Point mutants of an antibody Fv against ribosomal protein uL22

The starting design was an antibody Fv modelled against bacterial uL22, a protein of the large ribosomal subunit. Its heavy chain (HC) lay across a target helix, a neighbouring strand and a loop, while its light chain (LC) sat mainly along that strand. All structures and binding effects described here were predicted by computation, and none was measured in a laboratory.

Target sequence: MEAIAKARYVRIGPRKLRRIREIVIGNEVNKAIQTLQSLPQKGAKILVKVLKSALSNARQKAGEEKMWKVKNLIIDEGPKLKRYRIAAMGRAVMIRKRTSHITVILEDIEGEK

Starting design: VH: QVQLQESGPGLVKPSETLSLTCTVSGFPVDNFDSHWVRQAPGKGLEWLGVIGITGEPHYNTPFTSRLTISVDTSKNQFSLKLSSVTAADTAVYYCARMDFIDDNHWGQGTLVTVSS VL: EIVLTQSPDFQSVTPKEKVTITCRASQSVSRNLHWYQQKPDQSPKLLIKHASTLVSGIPSRFSGSGSGTDFTLTINSLEAEDAATYYCQQDYNPELTFGQGTKLEIK

The two are predicted to dock like this:
């Protein structure tokens, strides 16, 4: 049984998110959230929100007594967003900000494994 | 089951702010991307913007200076404010969940008329 | 901005015939293309997600195909209840766009 949440067009680069992926894959979801909450990175805060959303979806699907693990955390490159910034001497400069798409897949834990 | 319902004034005067609320039931509002879409009478669908589960909004480019989308998790609602309206903003306004994990969910729509 | 151009804008069709509606994107949207049906005074109804995945509860006479820039919605053996306006929609980038719509009427 699986539960899924997605966050799309998140304003953080995929490289930063992929480094965090390995910390949480395979962990029980509440433990993964706890681990991420101890990290200072913006990406960890974003992943906490996506994990909480996935857990809420899981509880809606199967009740609050089931245990869930992070089966997968998929980080895809999203489109680059154009921004204009006032640089030195008042000039407007176009910059491109990376975005990411995050998919969290939870799987229920039915006892052992 | 997920249900969305738009609410707000059906008549707004030109130059004022159009304000709508979408009340969500069946799931927490911050579990899904929450969209606003409108349709002028006899015209096609026009996407206005979204607020994602991380709380970051994205707006359709023509509306970036006039549009605000916000969420109130305590009331399980999200809202739209469109400032400086004109007759061109007369439309049926829909709130929608469009994450494509399962089916999408749309409100029934509410007609907002901009007129003196 | 990703522009979606549908063809045709309007089609008058005979029941039980096959109907094909196309959607062309101004740049690749991968498979992030979805199809909706909208009847008068109703909200849009999702038919096909991710180019070709039929939504639960939608009749199997509806199908979708394509990827990248060229997409097709097919109705095999049209029913009278299929008279509606059909929209394609992409979510490849944050600025979601809809096609201009294709209206189907029964002859």
């Amino acid at each position: 049984m699986e539960a899924i949440a997605k966050a799309r067009y998140v304003r953080i680069g995929p490289r930063k998110l992929r480094r965090i992926r390995e910390i949480v894959i395979g962990n029980e979801v509440n433990k993964a959230i706890q681990t991420l909450q101890s990290l200072p990175q913006k990406g960890a805060k974003i992943l906490v929100k996506v994990l909480k959303s996935a857990l809420s979806n899981a509880r809606q699907k199967a009740g609050e007594e089931k245990m869930w693990k992070v089966k997968n955390l998929i980080i895809d490159e999203g489109p680059k967003l154009k921004r204009y910034r006032i640089a030195a001497m008042g000039r407007a400069v176009m910059i491109r900000k990376r975005t990411s798409h995050i998919t969290v897949i939870l799987e229920d834990i039915e006892g052992e494994k | 089951q997920v249900q969305l319902q738009e609410s707000g004034p059906g008549l707004v005067k030109p130059s004022e702010t159009l304000s709508l609320t979408c009340t969500v039931s069946g799931f927490p509002v911050d579990n899904f991307d929450s969209h606003w879409v409108r349709q002028a009478p006899g015209k096609g669908l026009e996407w206005l913007g979204v607020i994602g589960i991380t709380g970051e909004p994205h707006y359709n480019t023509p509306f970036t200076s006039r549009l605000t989308i916000s969420v109130d998790t305590s009331k399980n609602q999200f809202s739209l404010k469109l400032s400086s309206v004109t007759a061109a903003d007369t439309a049926v306004y829909y709130c929608a969940r469009m994450d494509f994990i399962d089916d999408n969910h749309w409100g029934q729509g509410t007609l907002v008329t901009v007129s003196s | 901005e990703i522009v979606l151009t549908q063809s045709p804008d309007f089609q008058s069709v005979t029941p039980k015939e096959k109907v094909t509606i196309t959607c062309r994107a101004s740049q690749s949207v991968s498979r992030n293309l979805h199809w909706y049906q909208q009847k008068p005074d109703q909200s849009p109804k999702l038919l096909i997600k991710h180019a070709s995945t039929l939504v639960s509860g939608i009749p199997s006479r509806f199908s979708g195909s394509g990827s990248g820039t060229d997409f097709t919605l097919t109705i095999n053996s049209l029913e009278a209840e299929d008279a509606a306006t059909y929209y394609c929609q992409q979510d490849y980038n944050p600025e979601l766009t809809f096609g201009q719509g294709t209206k189907l009427e029964i002859k």

Residues are numbered sequentially along each chain, not by an antibody convention. On the helix, HC N31 hydrogen bonded to target S56 and N57 and made a backbone hydrogen bond with S53. HC I53 rested against target A7 and V50, HC I101 against strand residues I4 and K6, and HC E56 against loop residue R11. LC D91 formed a salt bridge with target R8 and backbone hydrogen bonds with R8 and Y9. LC N93 also made a backbone hydrogen bond with target Y9, and LC P94 lay against Y9 and L81. Each mutant was made from, and compared with, the best design so far, called the incumbent.

LC P94W, in CDR-L3, ranked far worse than the starting design. The proline had fitted against target Y9 and L81, whereas the tryptophan mutant could not be placed on the target with confidence. Exchanging a compact, rigid residue for a bulky one may have disturbed the loop, but there were no reliable contacts to confirm this.

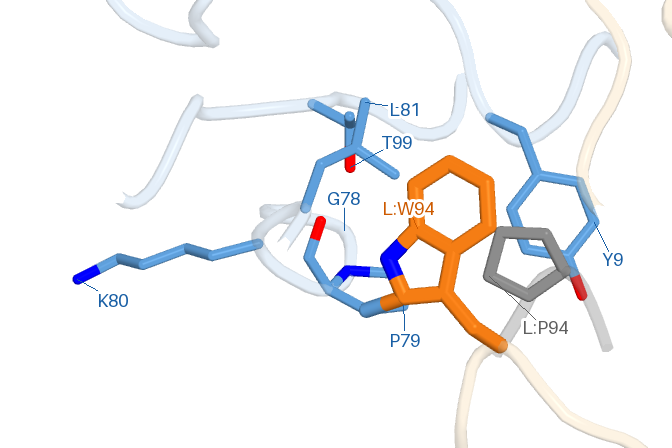
LC P94W near target Y9, P79 and L81, with the old side chain in gray, the new one in orange and target residues in blue. Only one of the repeated predictions is pictured each time, with dashes for its possible hydrogen bonds; a bond that most other predictions lack is treated as absent in the text.

LC N93F, one position earlier in the loop, also ranked far worse. The asparagine had made a backbone hydrogen bond with target Y9, and the mutant had no dependable binding geometry. Such a bond need not require a particular side chain, so the large ring may instead have crowded or reshaped the loop.

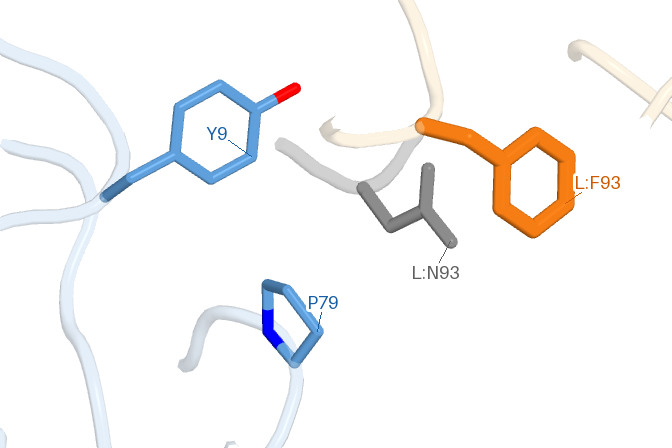
LC N93F with target Y9 and P79.

In CDR-H2, HC E56Q was predicted to destabilize the complex greatly. The glutamate had lain against target R11, and with glutamine the placement of the Fv became uncertain. Glutamine has nearly the same size but no charge, which suggested that attraction to the positive arginine mattered here.

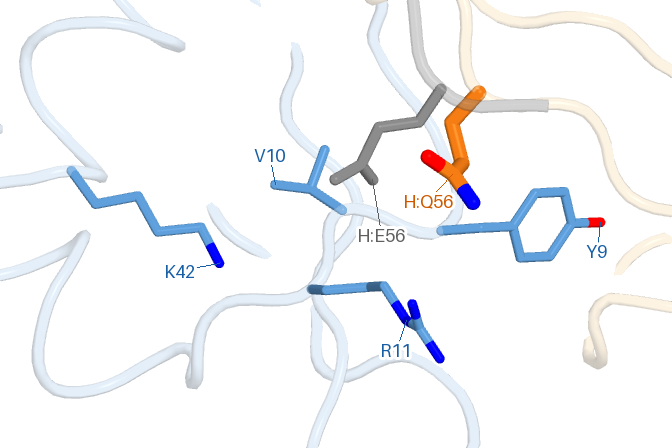
HC E56Q with target Y9, V10, R11 and K42.

HC E56Y likewise ranked far worse and gave no trustworthy model of the complex. An aromatic ring can stack on arginine, but tyrosine did not substitute for the glutamate beside target R11. Both replacements removed the negative charge, making this the simplest inferred cause.

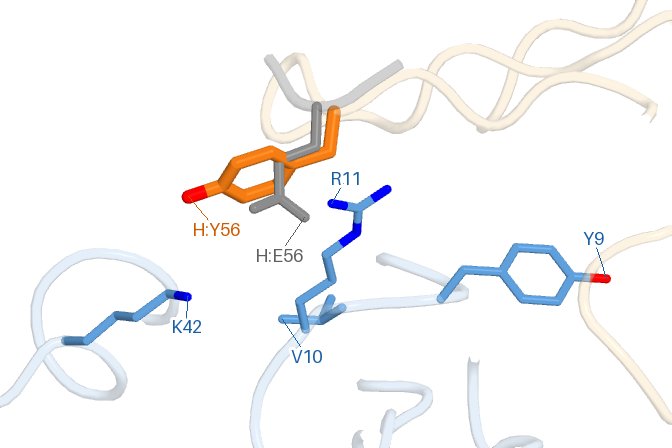
HC E56Y with target Y9, V10, R11 and K42.

HC H58Y, also in CDR-H2, ranked better and became the incumbent. The histidine had only grazed target Y9, R11 and L81. Tyrosine packed against these residues and hydrogen bonded to R11 and to the backbone of Y9. Its longer reach probably closed a gap, with the ring supplying nonpolar surface and the hydroxyl suiting the polar groups nearby.

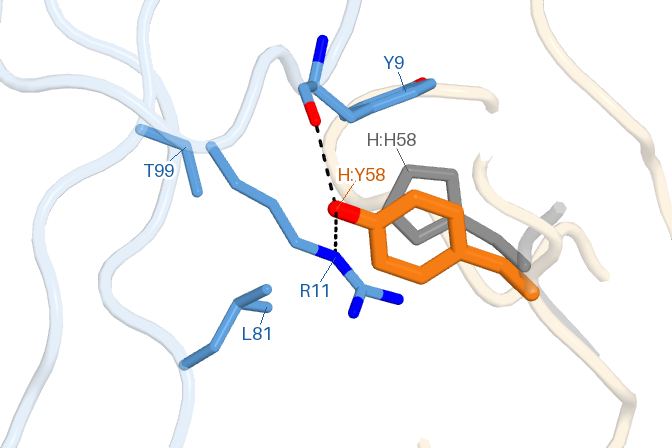
HC H58Y with target Y9, R11, L81 and T99.

With HC Y58 carried forward, LC D91L in CDR-L3 was predicted to destabilize the complex severely. The aspartate had formed a salt bridge with target R8 and a backbone hydrogen bond with Y9, and the mutant could not be positioned reliably. Leucine is similarly branched but cannot pair with a charge, so loss of the salt bridge was a likely cause.

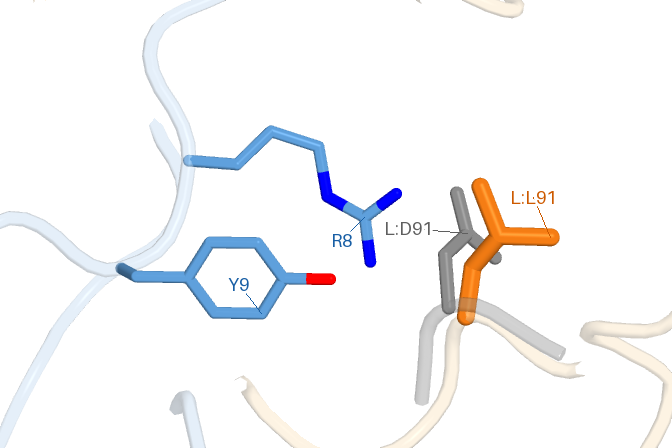
LC D91L, laid onto the earlier design's pose, with target R8 and Y9.

HC N31L, in CDR-H1, was predicted to stabilize the complex greatly and was kept alongside HC H58Y. The asparagine had contacted target S53 and hydrogen bonded to S56. Leucine gave up the S56 bond, retained the backbone hydrogen bond with S53, and settled against K49, K52 and S53. Lysines have long hydrocarbon stems beneath their charged tips, so this polar-looking helix can offer a good surface for a nonpolar side chain.

Contacts also appeared elsewhere in the loop. HC G26 made a backbone hydrogen bond with target Q60, HC F27 met target S56, and HC D30 formed a salt bridge with target K49. The gain may therefore have reflected better seating of the whole loop as well as the leucine's own packing.

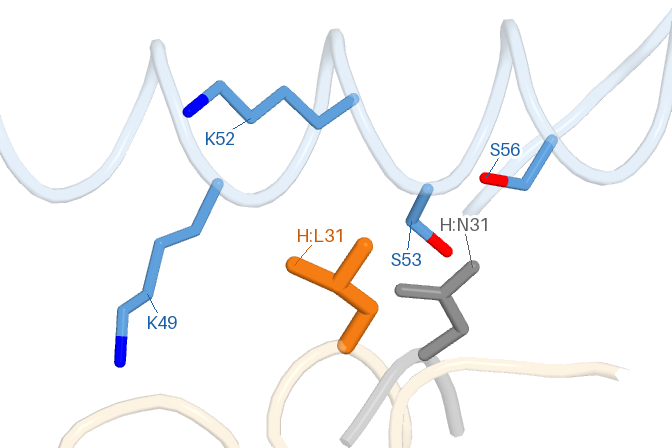
HC N31L with target K49, K52, S53 and S56.

LC P94W, repeated on the HC N31L/H58Y incumbent, left the ranking essentially unchanged and was not kept. Tryptophan preserved the proline's contacts with target Y9 and L81 and also reached P79, without a net benefit. The same mutation had been very costly in the starting design, so the improved heavy chain may have helped the complex accommodate it.

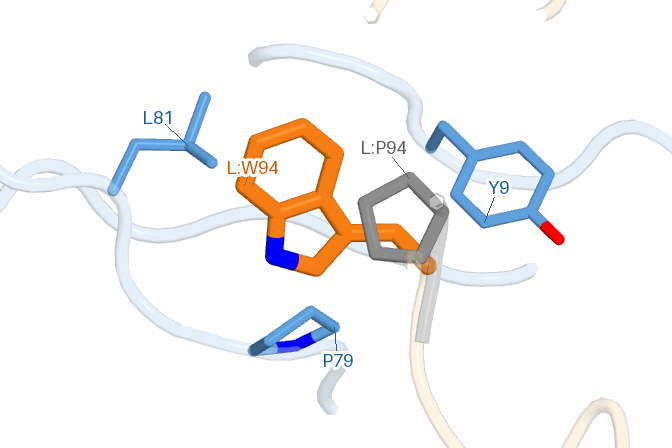
LC P94W with target Y9, P79 and L81.

HC I101Y, in CDR-H3, ranked far worse than the incumbent. Isoleucine had covered target I4, A5 and K6 along the strand, while tyrosine retained only K6. The branched aliphatic side chain apparently matched this surface better than a long, flat ring with a polar tip. Here a larger residue made less contact.

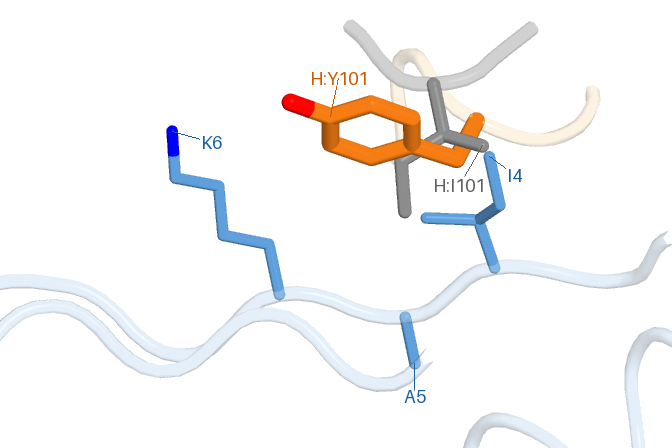
HC I101Y with target I4, A5 and K6.

The CDR-H1 mutation HC F27L was predicted to destabilize the complex. Phenylalanine had rested on target S56, N57 and Q60, but leucine only brushed S56. Farther away, HC Y58 lost its hydrogen bond to the target Y9 backbone, and LC P94 lost its packing with target L81. The aromatic ring may have helped set the position of the loop, and through it that of the Fv.

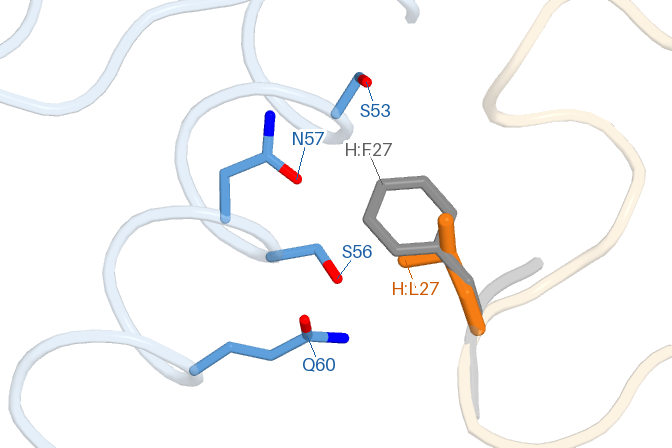
HC F27L with target S53, S56, N57 and Q60.

HC D99S, in CDR-H3, ranked worse as well. The aspartate had made only marginal contact with target K6, and serine made no consistent contact at all. HC D102 gained a hydrogen bond to target N57, while HC Y58 lost its bond to the target Y9 backbone. The direct contacts explained little, although the aspartate might have attracted the lysine from a distance or supported the loop's shape.

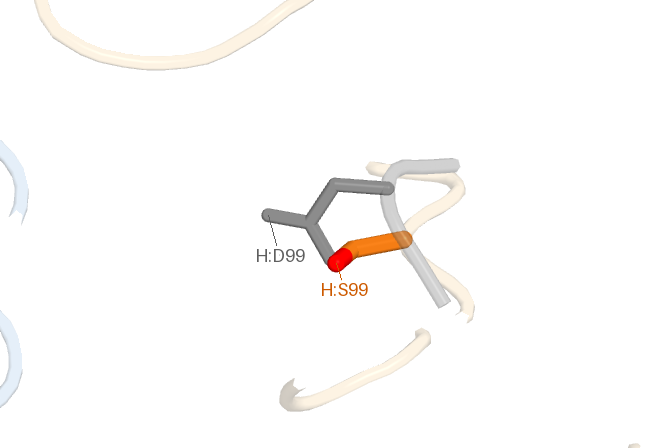
HC D99S, with no target residue close enough to be drawn.

HC F27Y ranked better and joined the mutations carried forward. Unlike the phenylalanine, which had lain against target S56, N57 and Q60, tyrosine merely skimmed S56. However, HC F32 now packed against target S53, S56 and N57. The backbone hydrogen bond between HC G26 and target Q60 disappeared, as did the packing of HC I53 on target A7 and the bond from HC Y58 to the target Y9 backbone.

Leucine and tyrosine had thus both reduced direct contact at HC position 27, with opposite outcomes. One reading was that tyrosine favored a loop arrangement that brought HC F32 onto the helix, although the contacts alone did not establish why this outweighed the losses.

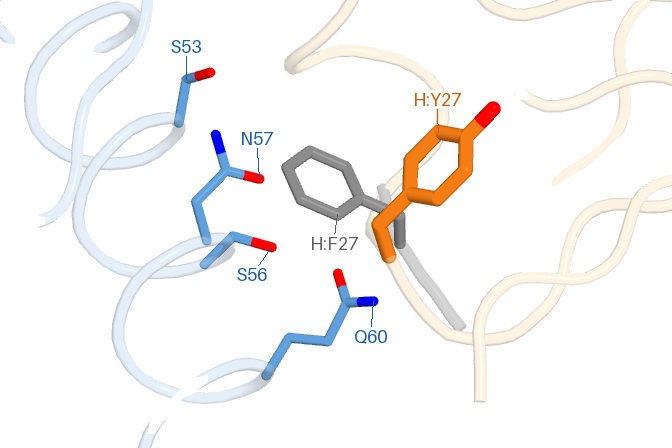
HC F27Y with target S53, S56, N57 and Q60.

On the incumbent that now included HC Y27, LC P94W ranked worse. Tryptophan lay against target Y9 and L81 just as proline had, so the contacts did not account for the decline. The cost of this mutation depended on the rest of the design, but in no background did the larger side chain improve on proline.

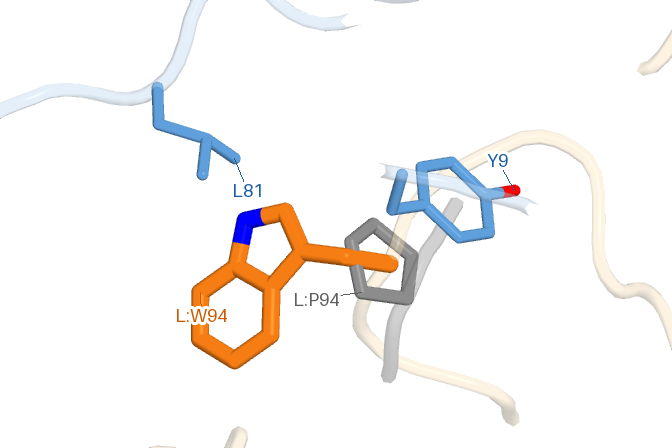
LC P94W with target Y9 and L81.

LC N93S ranked about level with the incumbent and was not retained. The backbone hydrogen bond with target Y9 gave way to a faint contact, at no evident cost. Together with LC N93F, this suggested that the position tolerated a small polar residue more readily than a bulky one, although the two were tested in different backgrounds.

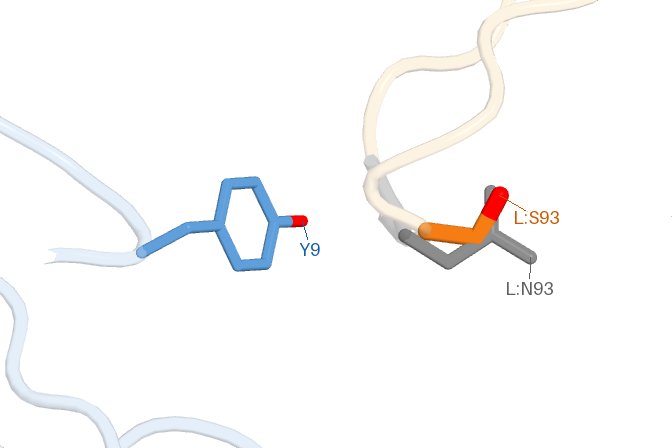
LC N93S with target Y9.

HC F32Q, in CDR-H1, was predicted to destabilize the complex. The phenylalanine ring had covered target S53, S56 and N57, whereas glutamine found no lasting contact. HC G26 regained its backbone hydrogen bond with target Q60, and HC Y58 again packed against target Y9 and bonded to its backbone, but these changes did not compensate. The result supported the inference that a broad ring on this part of the helix was worth more than a flexible polar side chain.

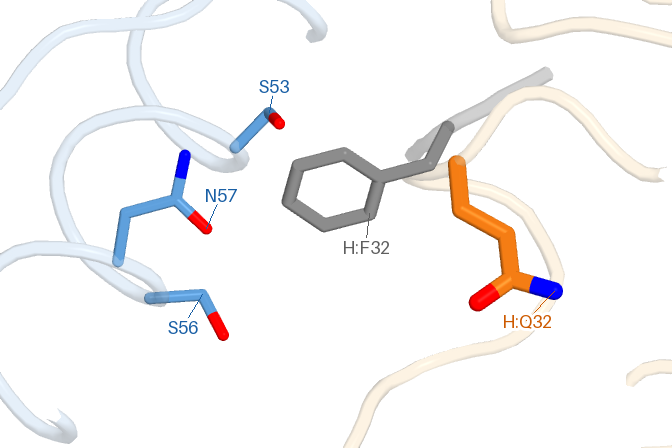
HC F32Q with target S53, S56 and N57.

LC N32S, in CDR-L1, made no appreciable difference to the ranking, and the incumbent stood. Asparagine and serine both sat at the fringe of target R8, consistent with a peripheral position where one small polar residue could replace another.

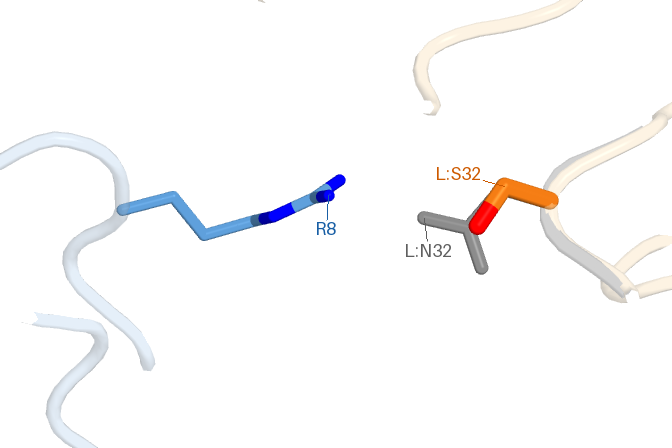
LC N32S with target R8.

The best design overall was HC F27Y/N31L/H58Y with an unchanged LC. It ranked far better than the starting design, and its interface was predicted with confidence.

Final design: VH: QVQLQESGPGLVKPSETLSLTCTVSGYPVDLFDSHWVRQAPGKGLEWLGVIGITGEPYYNTPFTSRLTISVDTSKNQFSLKLSSVTAADTAVYYCARMDFIDDNHWGQGTLVTVSS VL: EIVLTQSPDFQSVTPKEKVTITCRASQSVSRNLHWYQQKPDQSPKLLIKHASTLVSGIPSRFSGSGSGTDFTLTINSLEAEDAATYYCQQDYNPELTFGQGTKLEIK

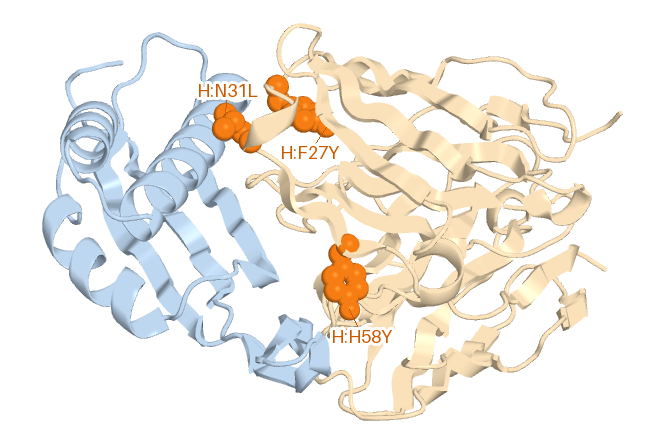
The whole final complex, with the target in pale blue, the binder in pale orange and the side chains of HC F27Y/N31L/H58Y as orange spheres.

Along the target helix, the predictions favored nonpolar packing supported by a complementary charge. This meant leucine at HC 31 against target K49, K52 and S53, phenylalanine at HC 32 over target S53, S56 and N57, and HC D30 paired with target K49. HC 27 did best with an aromatic residue, preferably tyrosine, whose benefit appeared to be indirect. Along the strands, they favored isoleucine at HC 101 against target I4, A5 and K6, and proline at LC 94 against target Y9 and L81. Tyrosine was preferred to histidine at HC 58, although its initial contacts did not all persist.

The predictions also favored acidic residues facing the target's arginines, with LC D91 and HC E56 forming salt bridges to R8 and R11, respectively, in the final model. They argued against removing these charges or that of HC D99, replacing HC F32 with a flexible polar residue, or introducing large aromatic side chains at HC 101, LC 93 or LC 94. Serine at LC 32 or LC 93 was tolerated but offered no predicted gain in binding.